Mutating a minibinder against interleukin-27 subunit beta-like

The binder covers a face of beta strands and adjoining loops on interleukin-27 subunit beta-like, a protein from placental mammals. Every structure and binding outcome here is computed, and none has been measured.

Target sequence: PPAAPALPRVRCRAPRYPVAVDCSWTLPSALSTTRPVAFIATYRLGMAAHEESRPCLQPTPEATSCSIEDIRMFSLAPYVLNVTAVHPWGASSSFLPFKAENI

Starting binder, 88 residues: MKVKLYGYAMMKVKYKDGKIRYVLVLVLKTADGKLYAVVPDGRILENVDEKELDKKTYRRFAKMDVELSKKDLLKIIDAFVRSVRRPQ

Predicted starting complex, target first:
């Protein structure tokens, strides 16, 4: 019966703006002795609108990185990335707001 | 309960207010091959056809042989709903 899953620590950068935003995350190893089943990485544009979340493209479900390849130029609203670590007994999520042109 | 995490994808879903919204769903698969979709409002849609999923957005889990207890499944569903529902 493990403790609640550790929260992912997330960062995003856009060295290839506006082609893509590249994000990565880590799990604190001191609190977790088991690996997650998968990570679910999603993003949305905007905070006040009820816009859909979209997948941030992971190469595999185990990957600790993903890319956003459909960046909307000249957006006034920030993107919000969510990374959820999924375990058989539960999940944990982190949210990271950012402006693609500032990272 | 014999349910596995199958993947996730965008699909069009009719909400309680009558509006059709394009939302991310968590896709579950039972041992008999039926697909269910967890919607951001917490509903579980039955008899989902793969054609209803937007294949451009579909991502499947690499390890789809993990069976979940009801307790663990409910925790994952809750976390998914909280992660994709509208911002505060």
């Amino acid at each position: 019966p493990p403790a609640a899953p550790a929260l992912p620590r997330v960062r995003c950068r856009a060295p290839r703006y506006p082609v893509a935003v590249d994000c990565s995350w880590t799990l604190p190893s001191a609190l977790s002795t088991t690996r997650p089943v998968a990570f679910i990485a999603t993003y949305r544009l905007g905070m006040a609108a009820h816009e859909e979340s979209r997948p941030c493209l992971q190469p595999t479900p185990e990957a600790t990185s993903c890319s956003i390849e459909d960046i909307r130029m000249f957006s006034l609203a920030p993107y919000v990335l969510n990374v959820t670590a999924v375990h058989p007994w539960g999940a944990s999520s982190s949210f990271l707001p950012f402006k693609a042109e500032n990272i | 309960m014999k349910v596995k995490l199958y993947g996730y994808a965008m699909m069009k879903v009719k909400y309680k207010d009558g509006k059709i919204r394009y939302v991310l769903v968590l896709v579950l698969k039972t041992a008999d091959g039926k697909l269910y979709a967890v919607v951001p409002d917490g509903r579980i849609l039955e008899n989902v056809d793969e054609k209803e999923l937007d294949k451009k957005t579909y991502r499947r889990f690499a390890k789809m042989d993990v069976e979940l207890s009801k307790k663990d499944l409910l925790k994952i569903i809750d976390a998914f709903v909280r992660s994709v529902r509208r911002p505060q």

Each mutant is built on the current lead and compared with it, beginning with the starting binder. All mutations are in the binder.

Q: Loop residue Pro87 grazes target Arg44 and Ala49. Is p.Pro87Met predicted to be beneficial, detrimental or neutral?

A: Detrimental. The mutant cannot be placed reliably on the target and is dropped. Proline's rigid ring may help shape this loop.

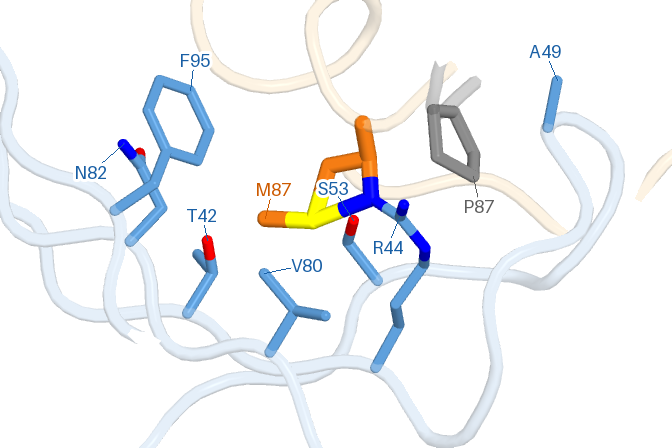
p.Pro87Met near target Arg44 and Ala49, with the old side chain gray, the new one orange and target residues blue. Each close-up shows one of several predicted models, with close polar atoms joined by dashes; the description keeps to bonds found in a majority of the models.

Q: Strand residue Leu24 rests on target Thr42 and Pro55, while helix residue Ser83 lightly touches target Arg44, Asn82, Thr84, Ser93 and Phe95. What is the predicted binding outcome of p.Leu24Ser with p.Ser83Thr?

A: A reduction, with no dependable binding arrangement. Losing leucine's nonpolar surface could matter, but the two mutations cannot be judged separately.

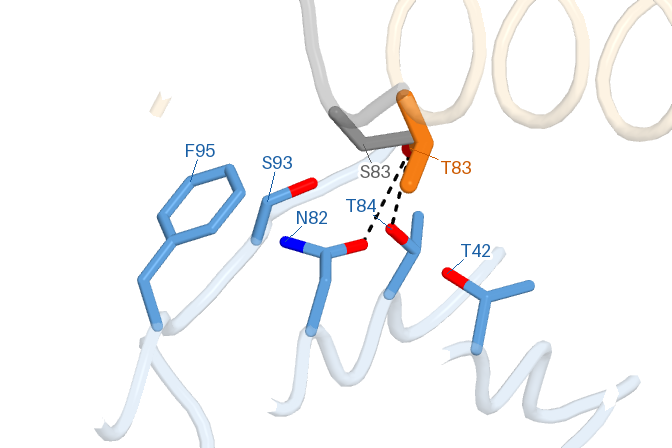
p.Ser83Thr near target Asn82, Thr84 and Ser93.

Q: With Leu24 still against target Thr42 and Pro55, is p.Leu24His predicted to be better, worse or a tie?

A: Worse. Its position on the target is uncertain. Like serine, histidine is more polar than leucine, suggesting a preference for a nonpolar side chain.

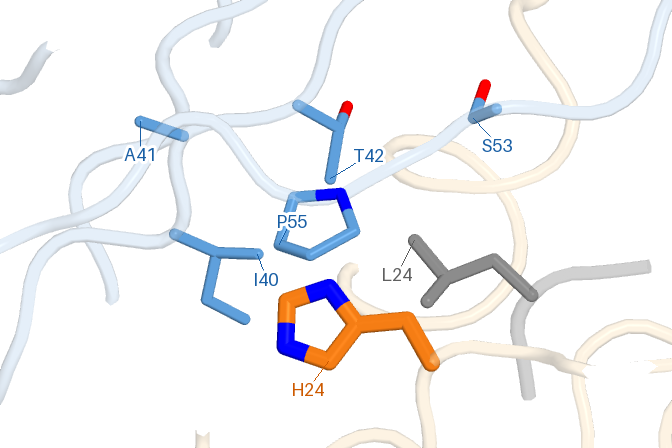
p.Leu24His near target Thr42 and Pro55.

Q: In a binder loop, Met64 has no consistent partner and Val66 skims target Val37 and Pro88. If we introduce p.Met64Phe and p.Val66Ile, should we expect improvement?

A: Yes, a large improvement is expected, and this becomes the current lead. Phe64 settles against target Pro36, Val86, His87 and Pro88, and Ile66 against Pro36 and Pro88. Together they probably bury this largely nonpolar patch more fully, though neither earns the credit alone. Other contacts shift, and binder Val84 gains a backbone hydrogen bond to target Ser53.

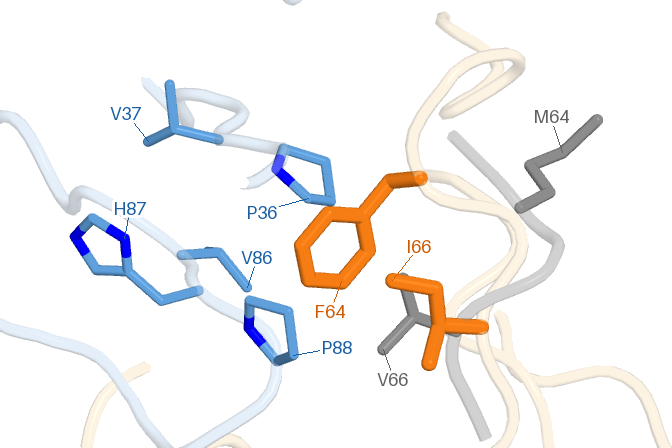
p.Met64Phe and p.Val66Ile near target Pro36 and Pro88, with the old binder overlaid on the new pose.

Q: Loop residue Glu67 makes no lasting contact with the target. Is predicted binding improved by p.Glu67Pro?

A: It appears not; binding worsens greatly, and no trustworthy pose emerges. Proline restricts the backbone and might distort the loop carrying binder Phe64 and Ile66.

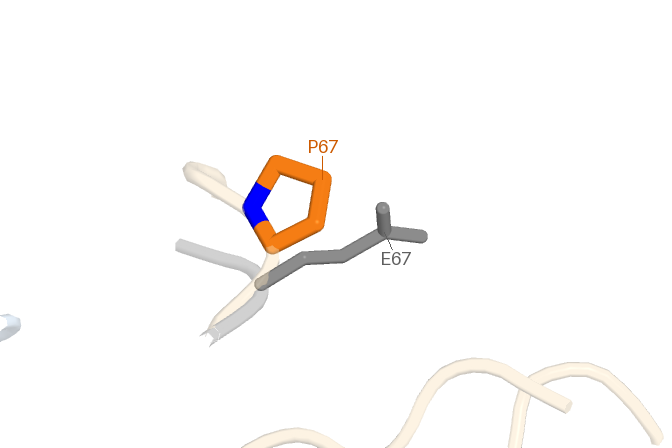
p.Glu67Pro, with no target residue close enough to draw.

Q: Helix residue Phe80 just reaches target Ile40. Could p.Phe80Leu give a tighter modelled hold?

A: No, a looser one. Leu80 brushes target Ile40 and Thr84, while binder Val23 loses target Glu52 and binder Val84 loses target Ser53. The larger ring may support the neighboring contacts.

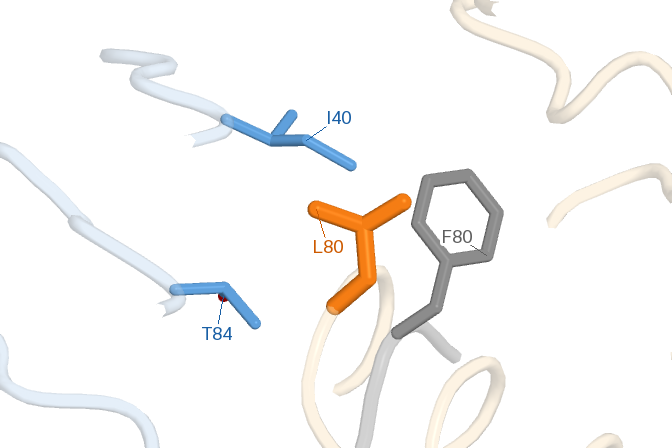
p.Phe80Leu near target Ile40 and Thr84.

Q: Strand residue Tyr22 has only glancing contact with target Glu52. Is p.Tyr22Val predicted to be beneficial, detrimental or neutral?

A: Beneficial, so Val22 joins the current lead. Its contact with target Glu52 is equally faint, leaving the gain unexplained by the interface. A smaller nonpolar side chain may fit the binder's own fold better.

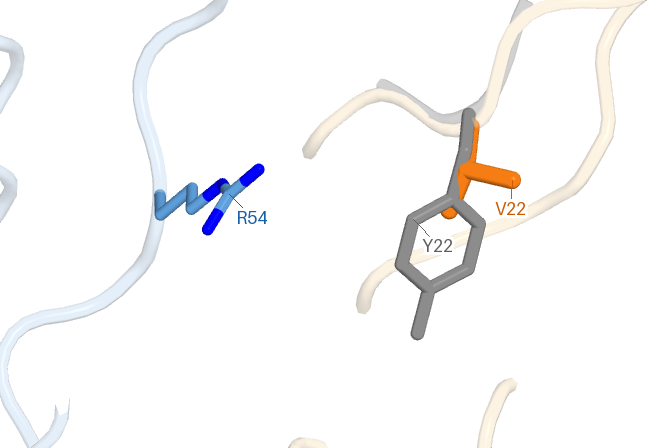
p.Tyr22Val near target Arg54.

Q: Val84, at the end of the helix, lies against target Ser53 and hydrogen-bonds to it through the backbone. What is the predicted binding outcome of p.Val84Lys?

A: An improvement, and Lys84 is carried forward. It lies along target Ile40 and Thr42 and hydrogen-bonds to the Ile40 backbone and to Thr42, Asn82 and Thr84. Its own backbone bonds to target Arg44 and Ser53. Lysine's long stem and amino tip probably reach polar groups that valine cannot. Binder Tyr8 also gains target Pro61, binder Phe80 closes on target Ile40, and binder Ser83 bonds to target Thr84.

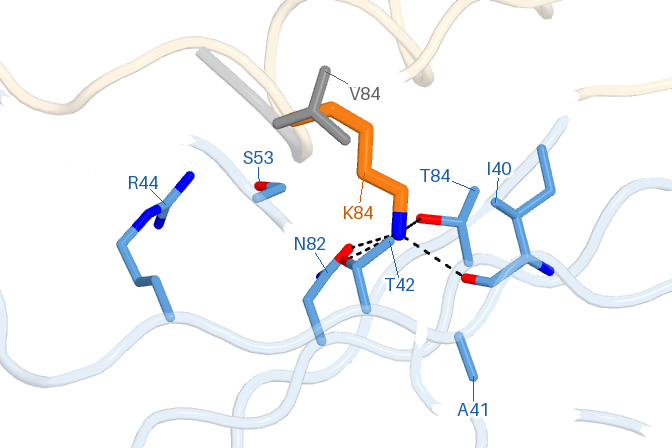
p.Val84Lys among target Ile40, Thr42, Asn82 and Thr84.

Q: Loop residue Ala62 grazes target Glu62. Is p.Ala62Pro predicted to be better, worse or a tie?

A: Worse. Pro62 meets target Pro61, but binder Tyr8, Arg59 and Phe61 all lose that residue. There may be little room here for anything larger than alanine.

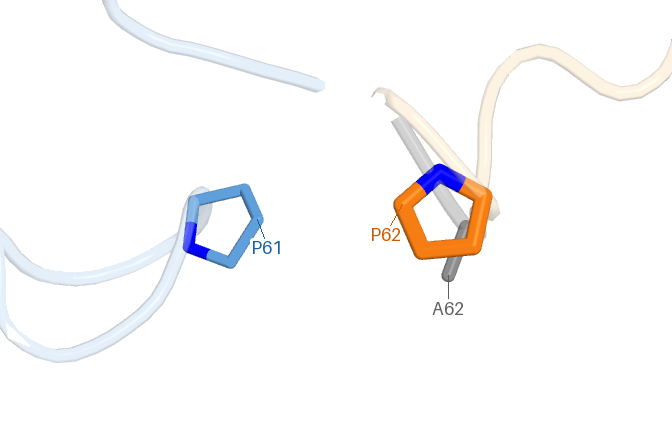
p.Ala62Pro beside target Pro61.

Q: Loop residue Arg59 hydrogen-bonds to the backbone of target Gln58 and leans on target Pro61; terminal Gln88 skims target Ala49. Should we expect p.Arg59Tyr with p.Gln88His to improve the binder?

A: No, expect a steep decline. Tyr59 keeps the hydrogen bond but rests on target Gln58 instead of Pro61, and His88 brushes target Met47. Binder Tyr8 loses target Pro61, and binder Arg86 stops packing against target His50 and Glu52. These losses may explain the decline, but neither mutation is isolated.

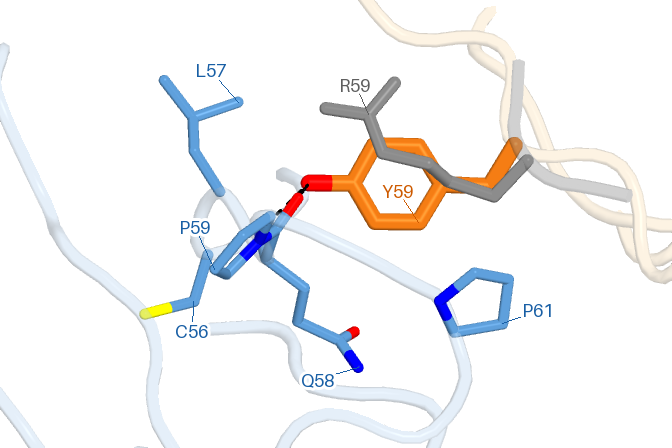
p.Arg59Tyr near target Gln58 and Pro61.

Q: Ala62 remains in light contact with target Glu62. Is predicted binding improved by p.Ala62Met?

A: It appears not; binding worsens sharply, with no reliable placement. As with proline, the added bulk may crowd the loop around target Pro61.

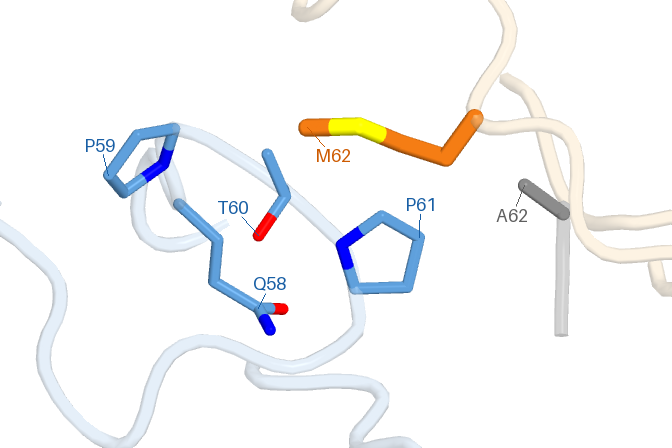
p.Ala62Met near target Pro59 and Pro61, with the mutant overlaid on the earlier design's pose.

Q: Loop residue Arg86 lies against target His50 and Glu52, forming a salt bridge with the latter. Could p.Arg86Tyr give a tighter modelled hold?

A: No, a looser one. Tyr86 only grazes target Arg44 and Phe95. An uncharged ring cannot form the salt bridge, which likely contributes to the loss.

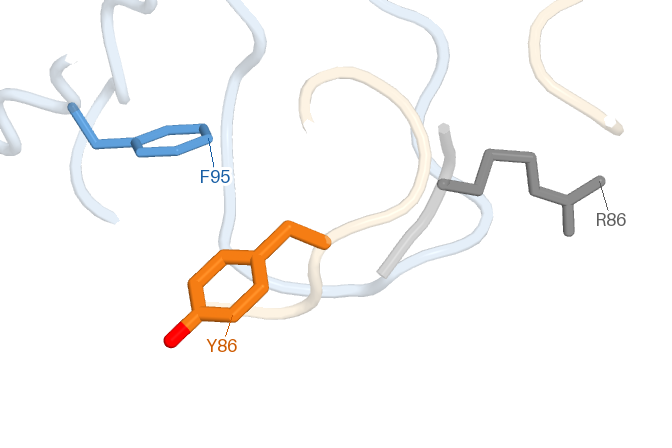
p.Arg86Tyr near target Phe95, with the old binder overlaid on the new pose.

Q: Val22 sits at the fringe of target Glu52. Is p.Val22Thr predicted to be beneficial, detrimental or neutral?

A: Strongly detrimental. The faint contact persists, but binder Tyr8 loses target Pro61, binder Lys84 loses its bond to target Ser53, and binder Arg86 leaves target His50. Threonine resembles valine in shape, so its hydroxyl may be unsettling a nonpolar spot within the binder.

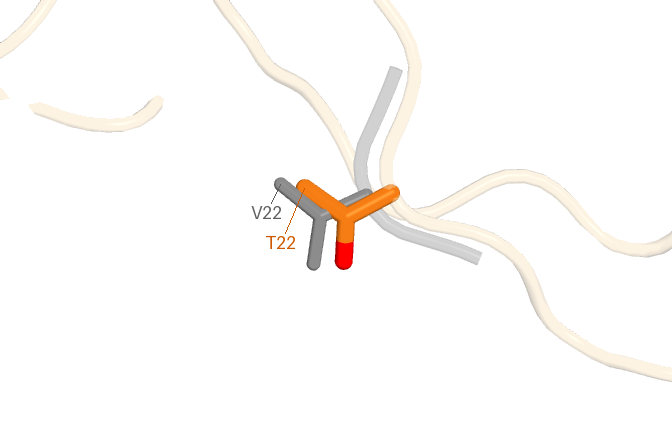
p.Val22Thr, with no target residue within drawing range.

Q: Loop residue Phe61 nestles against target Ala38, Ile40 and Pro61. What is the predicted binding outcome of p.Phe61Trp?

A: A large reduction. Trp61 finds no steady partner, and binder Tyr8, Val23 and Ile66 also lose contacts. The double ring is probably too big for the space phenylalanine fills.

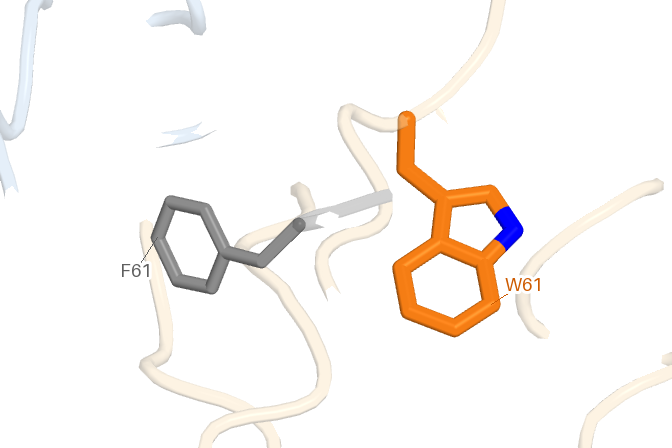
p.Phe61Trp, with the old binder overlaid on the new pose and no target residue near enough to show.

Q: Strand residue Tyr8 rests on target Ile40 and Pro61 and hydrogen-bonds to target Gln58; helix residue Asp72 lies against target Trp89. Is p.Tyr8Trp with p.Asp72Gly predicted to be better, worse or a tie?

A: Worse. Trp8 keeps the same partners without the hydrogen bond, Gly72 only skims target Pro88, Trp89 and Gly90, and binder Phe61 loses target Ile40. Either mutation could be responsible, and glycine also tends to destabilize helices.

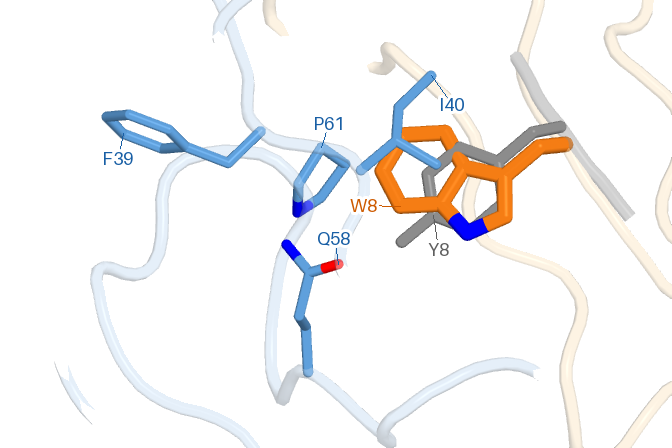
p.Tyr8Trp near target Ile40, Gln58 and Pro61.

Q: Helix residue Ile76 covers target Val86 and Gly90. If we introduce p.Ile76Thr, should we expect improvement?

A: No, expect a large decline. Thr76 hardly reaches either residue, and binder Tyr8 loses target Pro61. A smaller, polar side chain probably covers this nonpolar surface poorly.

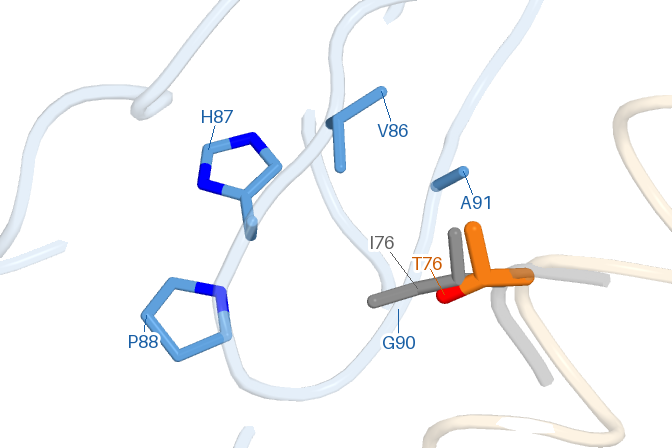
p.Ile76Thr near target Val86 and Gly90.

Q: Arg86 still rests on target His50 and pairs with target Glu52. Is predicted binding improved by p.Arg86Lys?

A: It appears not; binding worsens greatly. Lys86 lies against target Ala49 without the salt bridge, and binder Ser83 loses its bond to target Thr84. Since both tyrosine and lysine fall short, arginine's reach and flat, charged tip seem to matter more than charge alone.

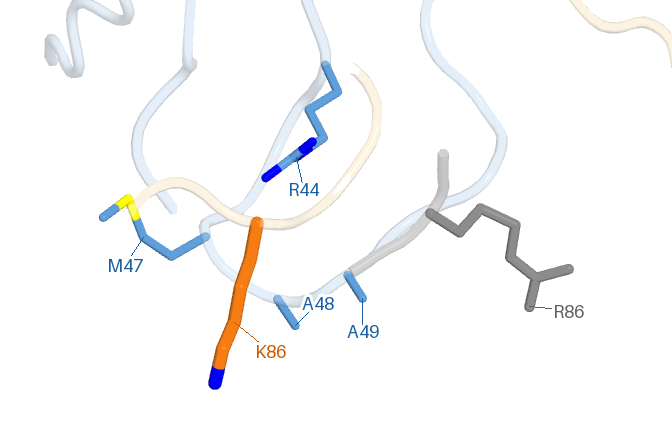
p.Arg86Lys near target Arg44 and Ala49, with the old binder overlaid on the new pose.

Q: Val22 still only brushes target Glu52. Could p.Val22Ala give a tighter modelled hold?

A: No, the hold stays similar, and valine is kept. Ala22 makes the same slight contact. With tyrosine and threonine both ranking below valine, this position seems to suit a small side chain without a hydroxyl.

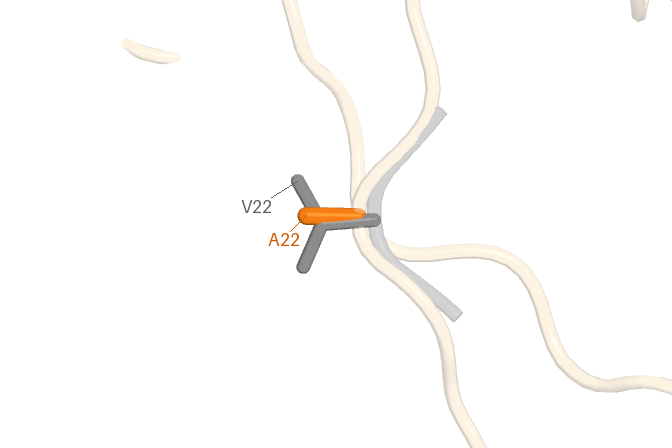
p.Val22Ala, with no target residue close enough to show.

The best design carries p.Tyr22Val, p.Met64Phe, p.Val66Ile and p.Val84Lys. Its interface is modelled with confidence, and it is predicted to bind far better than the starting binder.

Final sequence: MKVKLYGYAMMKVKYKDGKIRVVLVLVLKTADGKLYAVVPDGRILENVDEKELDKKTYRRFAKFDIELSKKDLLKIIDAFVRSKRRPQ

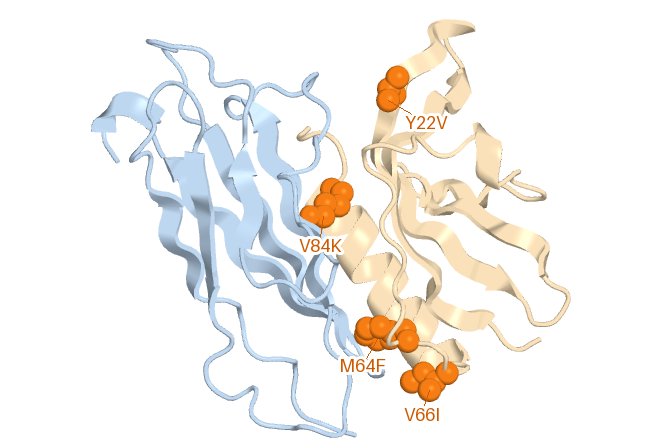
The whole final complex, with the target pale blue, the binder pale orange and side chains that differ from the start as orange spheres.

For this target, the predictions favor nonpolar cover around its Pro36, Val86 and Pro88, supplied by binder Phe64 and Ile66 together with Ile76. Around target Ile40 and Pro61 they favor binder Phe61, supported by Phe80, with Tyr8 and Arg59 hydrogen-bonding to target Gln58. The polar surface suits long basic side chains: binder Lys84 for target Thr42, Asn82 and Thr84, and binder Arg86 for target Glu52.

Within the binder, the predictions also favor a small nonpolar residue at 22, leucine at 24, alanine at 62 and proline at 87. They disfavor extra bulk at 61 or 62, proline at 67, polar replacements at 22, 24 or 76, and exchanging Arg86 even for lysine.